# Designing a minibinder for a bacterial arsenate reductase family protein

The target is an arsenate reductase family protein from bacteria.

Target sequence: MITVYGIKTCGSVRNALKFFKDHNIEVDFFDFKQKSPTASQIKDWTKKVDINILFNSKGTKYKTLNLKELNLDDNGKYEWLCKEPMLFKRPVIEYGDKLVVAWDEEEYKKTFL

Starting binder sequence: SLRENAENRINEILDKHPEVKVSDKKVEILADYLAYLYKTTGEKTVSAIFIDENGQEYMLEMEFEIWEGIWYVSKIKLIKLNQ

Co-folded model of the target and the binder:
Amino acid sequence: MITVYGIKTCGSVRNALKFFKDHNIEVDFFDFKQKSPTASQIKDWTKKVDINILFNSKGTKYKTLNLKELNLDDNGKYEWLCKEPMLFKRPVIEYGDKLVVAWDEEEYKKTFL
Amino acid sequence: SLRENAENRINEILDKHPEVKVSDKKVEILADYLAYLYKTTGEKTVSAIFIDENGQEYMLEMEFEIWEGIWYVSKIKLIKLNQ
Repeated sequence: MITVYGIKTCGSVRNALKFFKDHNIEVDFFDFKQKSPTASQIKDWTKKVDINILFNSKGTKYKTLNLKELNLDDNGKYEWLCKEPMLFKRPVIEYGDKLVVAWDEEEYKKTFL
Repeated sequence: SLRENAENRINEILDKHPEVKVSDKKVEILADYLAYLYKTTGEKTVSAIFIDENGQEYMLEMEFEIWEGIWYVSKIKLIKLNQ
């Protein structure tokens, strides 16, 4: 029911996984280092949450790819997320029809408890 | 890395506080310093004081934790200092 997308060494993902464990909530984990979400999944996510919330313009991958110079519009951000899932803000969490992005303890309490 | 985790958490809290004006370079310096303090003191909670581009003084408090062999930043606070 709940799927957590990210990498396990990301601090925000650690906080999320610890939250679920502490509250005895079982989750599935999708590891961006092993596979990418499908283009269809990412499209569905952009219908639930503004792509600018999903797109990480402050992270290492954005900087090393020099994406600032491309002045990406929303379609460009979508295309890059399909090619490089490390550009997502982490974690991305699917819970039924809901999508939760990043770590925020108060938001998690409202959403998952 | 420890520094990368600290930097990410600083950027996350700054996104919630757009009134705080801090350059990307200053964020890198703060992340390096807080990670250094944790590495050298072993104190669970470390802090740094900085002045933003508007001249406002803040304290950034960061708590590090290890879970299943992987350390991470478990808590972060941004505290506006008066005057």

Every structure and binding outcome here is a computed prediction, not a measurement.

## Candidate 1: V73Q

How does V73Q stack up on binding against the baseline, the best design so far, which for now is the starting sequence?

Result: It is predicted to fall behind, so V73 stays. In strand 3 of the binder, V73 hydrogen-bonds through its backbone to target N15. With glutamine, the binder cannot be placed reliably on the target. Either residue could offer that backbone bond, so valine's advantage may lie in its preference for a strand conformation.

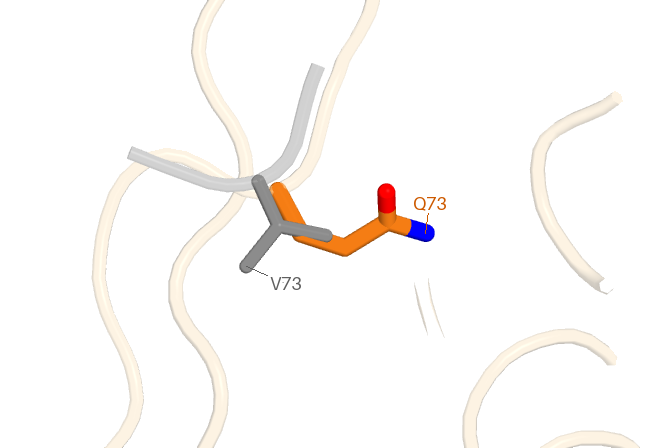
V73Q, with the old side chain gray and the new one orange; target residues are blue in close-ups, though none is near enough to appear here. These views use one predicted model apiece and draw its polar contacts as dashes; some don't hold up in repeat predictions, and the text doesn't count them.

## Candidate 2: E4T/I70W

Is E4T/I70W worth pursuing for binding?

Result: No, it is predicted to bind worse, and the baseline stands. Binder E4 in helix 1 only grazes target T60, while binder I70 in strand 3 rests against target R14. The double mutant has no dependable docked position. Tryptophan may be too bulky here, but the effects of the two mutations cannot be separated.

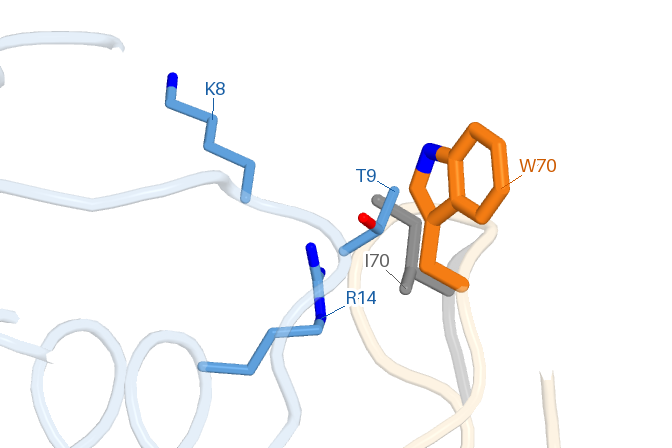
I70W with target K8, T9 and R14.

## Candidate 3: N5D

How would N5D change the interaction with the target?

Result: It is predicted to strengthen it, and N5D enters the baseline. In helix 1, binder N5 hydrogen-bonds to the backbone of target T9 and G11. Aspartate keeps only the bond to G11, and binder Y72 now settles against that same glycine. A carboxylate is a strong acceptor for backbone NH groups, which may suit the spot where this target loop runs into a helix.

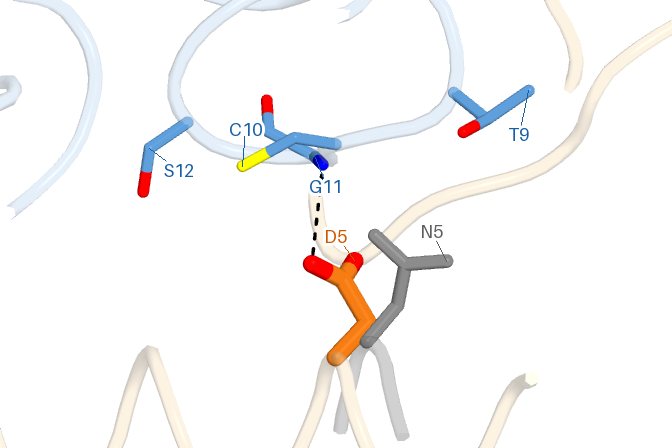
N5D with target T9, C10, G11 and S12.

## Candidate 4: S74L

How does S74L compare with the baseline on binding?

Result: It trails in the prediction, so serine stays. Binder position 74, in strand 3, makes only glancing contact with target N15 as either serine or leucine. The larger, nonpolar side chain finds no new packing, and the contacts do not explain the decline.

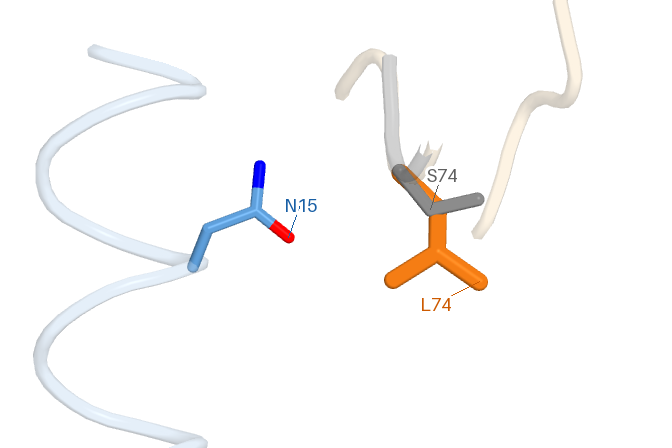
S74L with target N15.

## Candidate 5: E4Y

Is E4Y worth pursuing?

Result: Not for binding, which is predicted to be about the same, so E4 remains. In the current baseline, this helix 1 glutamate hydrogen-bonds to target T60, whereas tyrosine merely brushes it. Giving up the bond at no clear cost suggests that it contributes little.

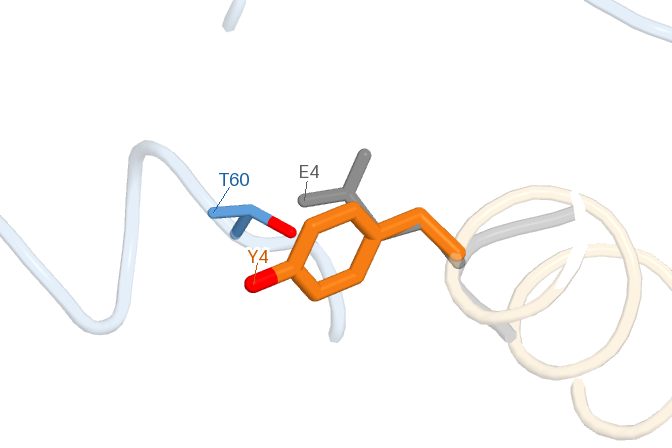
E4Y with target T60.

## Candidate 6: W67E

What would W67E do to the interaction?

Result: It is expected to strengthen it, and W67E joins N5D in the baseline. Binder W67, in strand 2, lies against target R14, L17, K18 and K21, and its backbone hydrogen-bonds to R14. Glutamate concentrates on R14, packing against it and forming a salt bridge. An acid plausibly suits this positively charged patch better than an aromatic ring does.

Other contacts shift too, and may share in the gain. Binder E68 loses its salt bridge to target K21, and binder Y72 and V73 lose their contacts with target N15. In helix 1, binder E4 now packs against target T60, binder R9 hydrogen-bonds to target S12, and binder E12 bonds to the backbone of target W103.

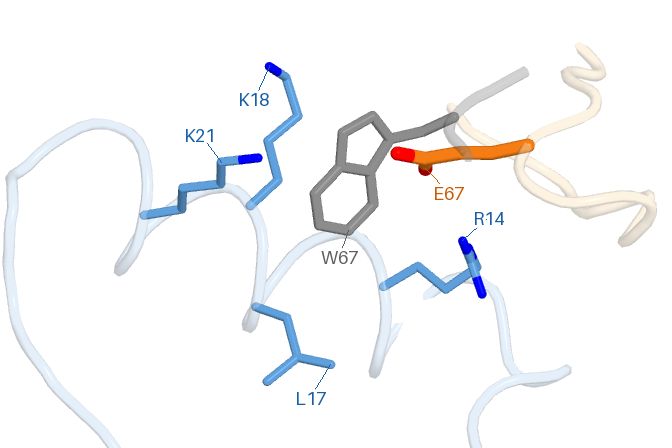
W67E with target R14, L17, K18 and K21.

## Candidate 7: E7Q/E12D

Where does E7Q/E12D stand against the baseline on binding?

Result: Far behind it in the prediction, and neither mutation is kept. In helix 1, binder E7 forms a salt bridge with target K63. Binder E12 hydrogen-bonds to target S12 and the W103 backbone, and packs against target A102 and W103. With one acid neutralized and the other shortened, no convincing arrangement of the complex emerges. Either change, or both, could be responsible.

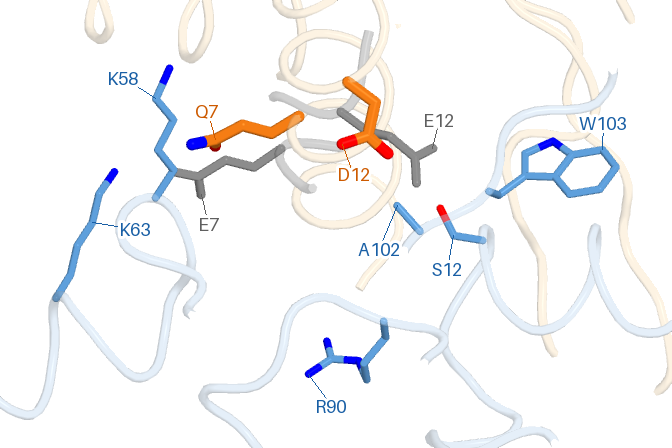
E7Q/E12D with target S12, K58, K63, R90, A102 and W103.

## Candidate 8: K16F

Is K16F worth taking further for binding?

Result: No, its predicted binding is far worse, and it is dropped. Binder K16, in helix 1, packs against target D104, forms a salt bridge with it and hydrogen-bonds to the backbone of target W103. Phenylalanine retains only the packing, and binder E12 also loses its bond to that backbone. This target loop seems to need the charge and hydrogen-bond donor that lysine supplies.

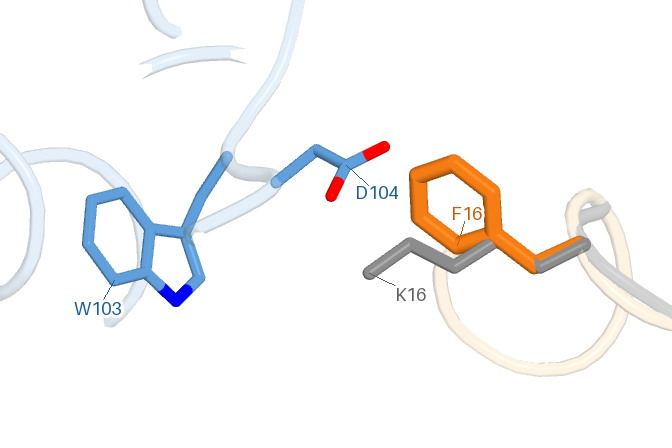
K16F with target W103 and D104.

## Candidate 9: E12D

How would E12D alone change the interaction?

Result: It is predicted to weaken it greatly, so E12 stays. The helix 1 glutamate reaches target S12, A102 and W103, but aspartate, one methylene shorter, only skims target S12 and K89. Binder R9 loses its hold on target S12, and binder E4 its packing against target T60. Strand contacts with target R14 and N15 return without making up the difference. Since the charge is unchanged, reach is probably what matters.

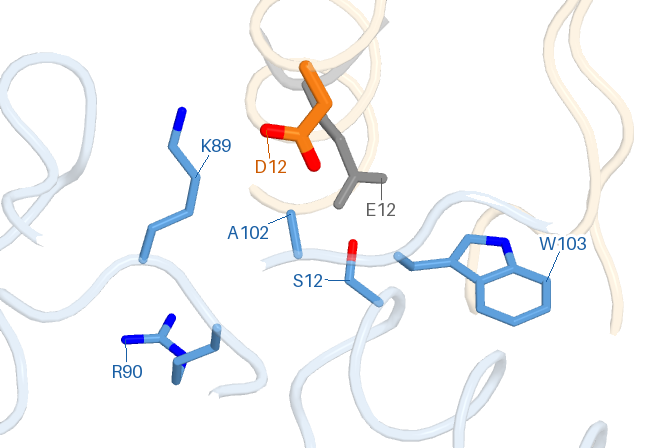
E12D with target S12, K89, R90, A102 and W103.

## Candidate 10: K25E/W71Q

How does K25E/W71Q stack up against the baseline on binding?

Result: It is predicted to come out ahead, and both mutations are carried forward. Binder position 25, in helix 2, has no lasting target contact before or after. Binder W71, in strand 3, just grazes target T9, and glutamine makes no consistent contact. The contacts do not explain the gain, and neither mutation can be credited alone. Added negative charge might suit the target's lysine- and arginine-rich face.

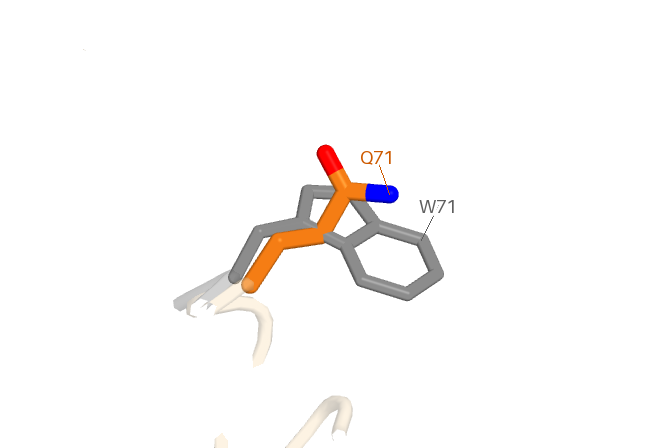
W71Q, with no target residue near enough to be shown.

## Candidate 11: K16L

Does K16L merit pursuing for binding?

Result: No, it is expected to bind worse, and lysine is retained. Leucine at this helix 1 position still sits against target D104, but cannot form the salt bridge or the hydrogen bond to the backbone of target W103. As with phenylalanine, nonpolar packing appears to be a poor substitute for lysine's charged tip.

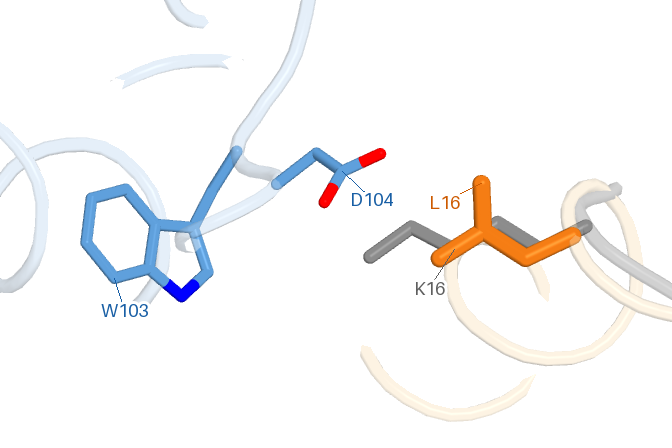
K16L with target W103 and D104.

## Candidate 12: R9L

How would R9L affect the interaction with the target?

Result: It would weaken it sharply, according to the prediction, so R9 stays. From helix 1, this arginine hydrogen-bonds to target S12 and N15 and packs against S12, which leucine hardly reaches. The bond from binder E12 to target W103 also disappears, as does the one from the binder's S74 backbone to target N15. The long, polar arginine may help seat both the helix and the strand.

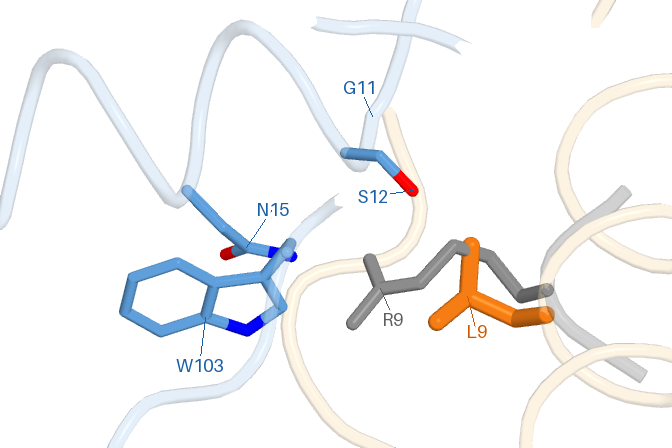
R9L with target G11, S12, N15 and W103.

## Candidate 13: D5L

How does D5L fare against the baseline on binding?

Result: It is predicted to lag far behind and is discarded. Binder D5, in helix 1, hydrogen-bonds to the backbone of target G11. With leucine, the binder's placement becomes uncertain. Both asparagine and aspartate can bond to this backbone through their side chains, and leucine's inability to do so is a likely cause.

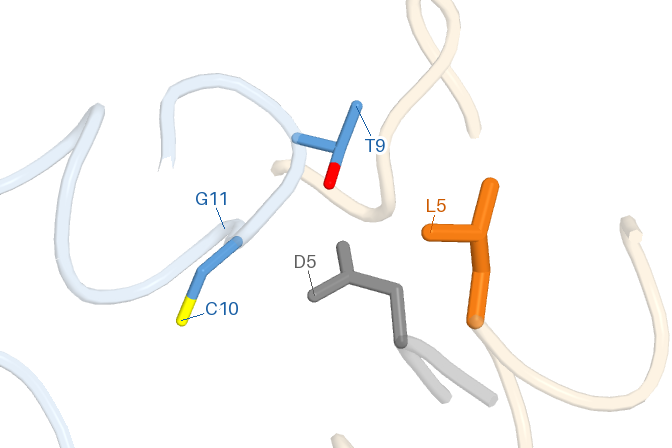
D5L with target T9, C10 and G11.

## Candidate 14: N11Q

Is N11Q worth pursuing for binding?

Result: No, modelled binding is worse, and N11 remains. Binder position 11, in helix 1, leans on target K58 with either side chain. Glutamine carries the same amide on a longer arm, and the contacts give no clear reason for the loss.

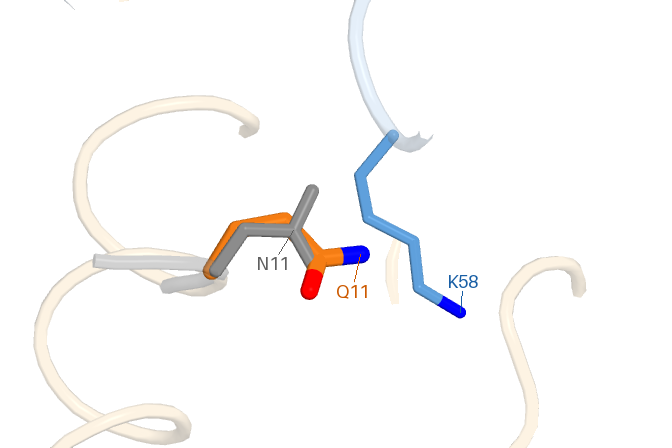
N11Q with target K58.

## Candidate 15: A31S

How would A31S change the interaction?

Result: It is predicted to weaken it, so alanine is kept. Neither residue at this helix 2 position makes sustained contact with the target, yet binder R9 loses its hydrogen bond to target N15. The effect is presumably indirect: serine favors helices less than alanine does and might shift the binder's own packing.

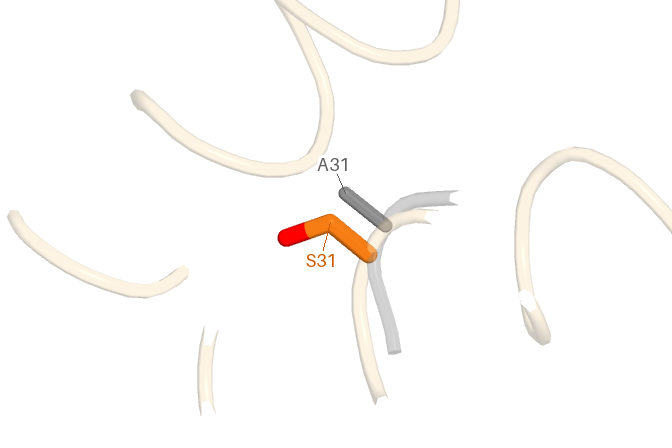
A31S, with no target residue close enough to appear.

## Candidate 16: E12D/K39L

How does E12D/K39L compare with the baseline on binding?

Result: It falls behind in the prediction, and neither mutation is adopted. In helix 1, binder D12 forms a salt bridge with target K89 in place of glutamate's contacts with target S12, A102 and W103. Binder position 39, in helix 2, has no stable target contact either way.

Binder N8 gains hydrogen bonds to target S12 and K89, and binder Y72 packs against target N15, but binder R9 and E4 lose their contacts with target S12 and T60, respectively. These losses echo E12D alone, which points to the shorter acid, although the part played by K39L is unknown.

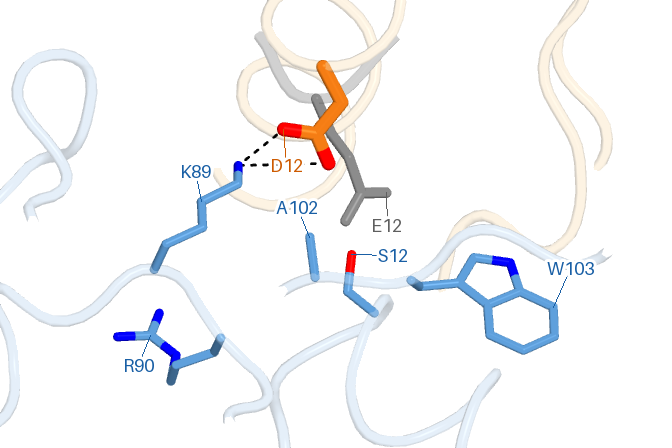
E12D with target S12, K89, R90, A102 and W103.

## Candidate 17: N11H

Is N11H worth taking further?

Result: Not for binding, which is expected to be roughly unchanged, so the baseline stands. Histidine in helix 1 rests against target K58, as asparagine does. Glutamine keeps that contact too yet fares worse, so side-chain shape may matter in a way the contacts do not reveal.

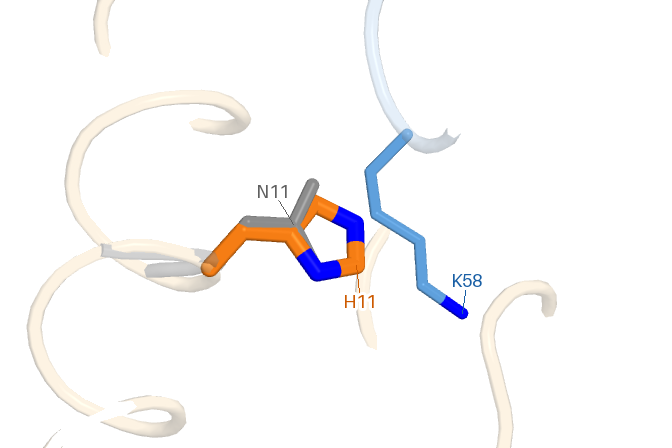
N11H with target K58.

## What does this target want from a binder?

The best design overall is candidate 10, which carries N5D/K25E/W67E/W71Q. It is predicted to bind far better than the starting design, and its interface is modelled with confidence.

Final binder sequence: SLREDAENRINEILDKHPEVKVSDEKVEILADYLAYLYKTTGEKTVSAIFIDENGQEYMLEMEFEIEEGIQYVSKIKLIKLNQ

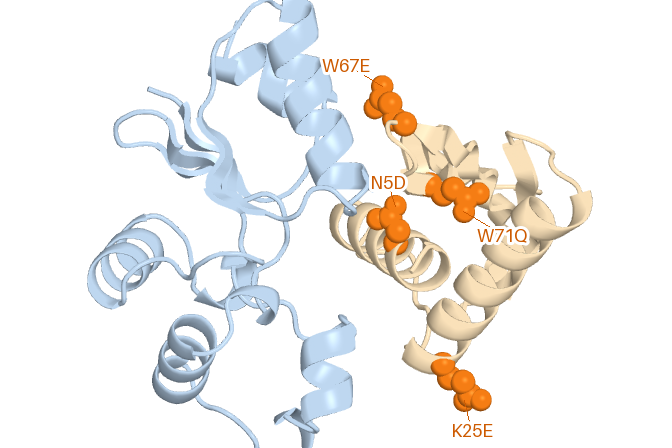
The whole final complex, with the target pale blue, the binder pale orange and the side chains that differ from the start as orange spheres.

The predictions favor a polar, charged face on binder helix 1, carried by positions 5, 9, 12 and 16. Position 5 does best with aspartate, which bonds to the backbone of target G11. Position 9 favors arginine, reaching target S12 and N15. Position 12 appears to need the full length of glutamate to engage target S12, A102 and W103. Position 16 favors lysine, paired with target D104 and the W103 backbone.

On the binder's sheet, the predictions prefer glutamate to tryptophan at position 67, where it joins the neighboring loop residue E68 in salt-bridging target R14. Binder I70 packs against target T9, and binder Y72 against target G11 and R14. Other binder acids meet the target's lysines: E7 and E28 pair with K63, D15 with K89, and D24 with K58. No single mutation tests how much those pairs contribute.

The predictions argue most strongly against nonpolar replacements at binder positions 5, 9 and 16, and against shortening E12. They also disfavor V73Q, S74L, N11Q, A31S and E4T/I70W, while E4Y and N11H are tolerated without gain. Overall, they favor side chains with the charge and reach to meet this target's polar groups over added hydrophobic bulk.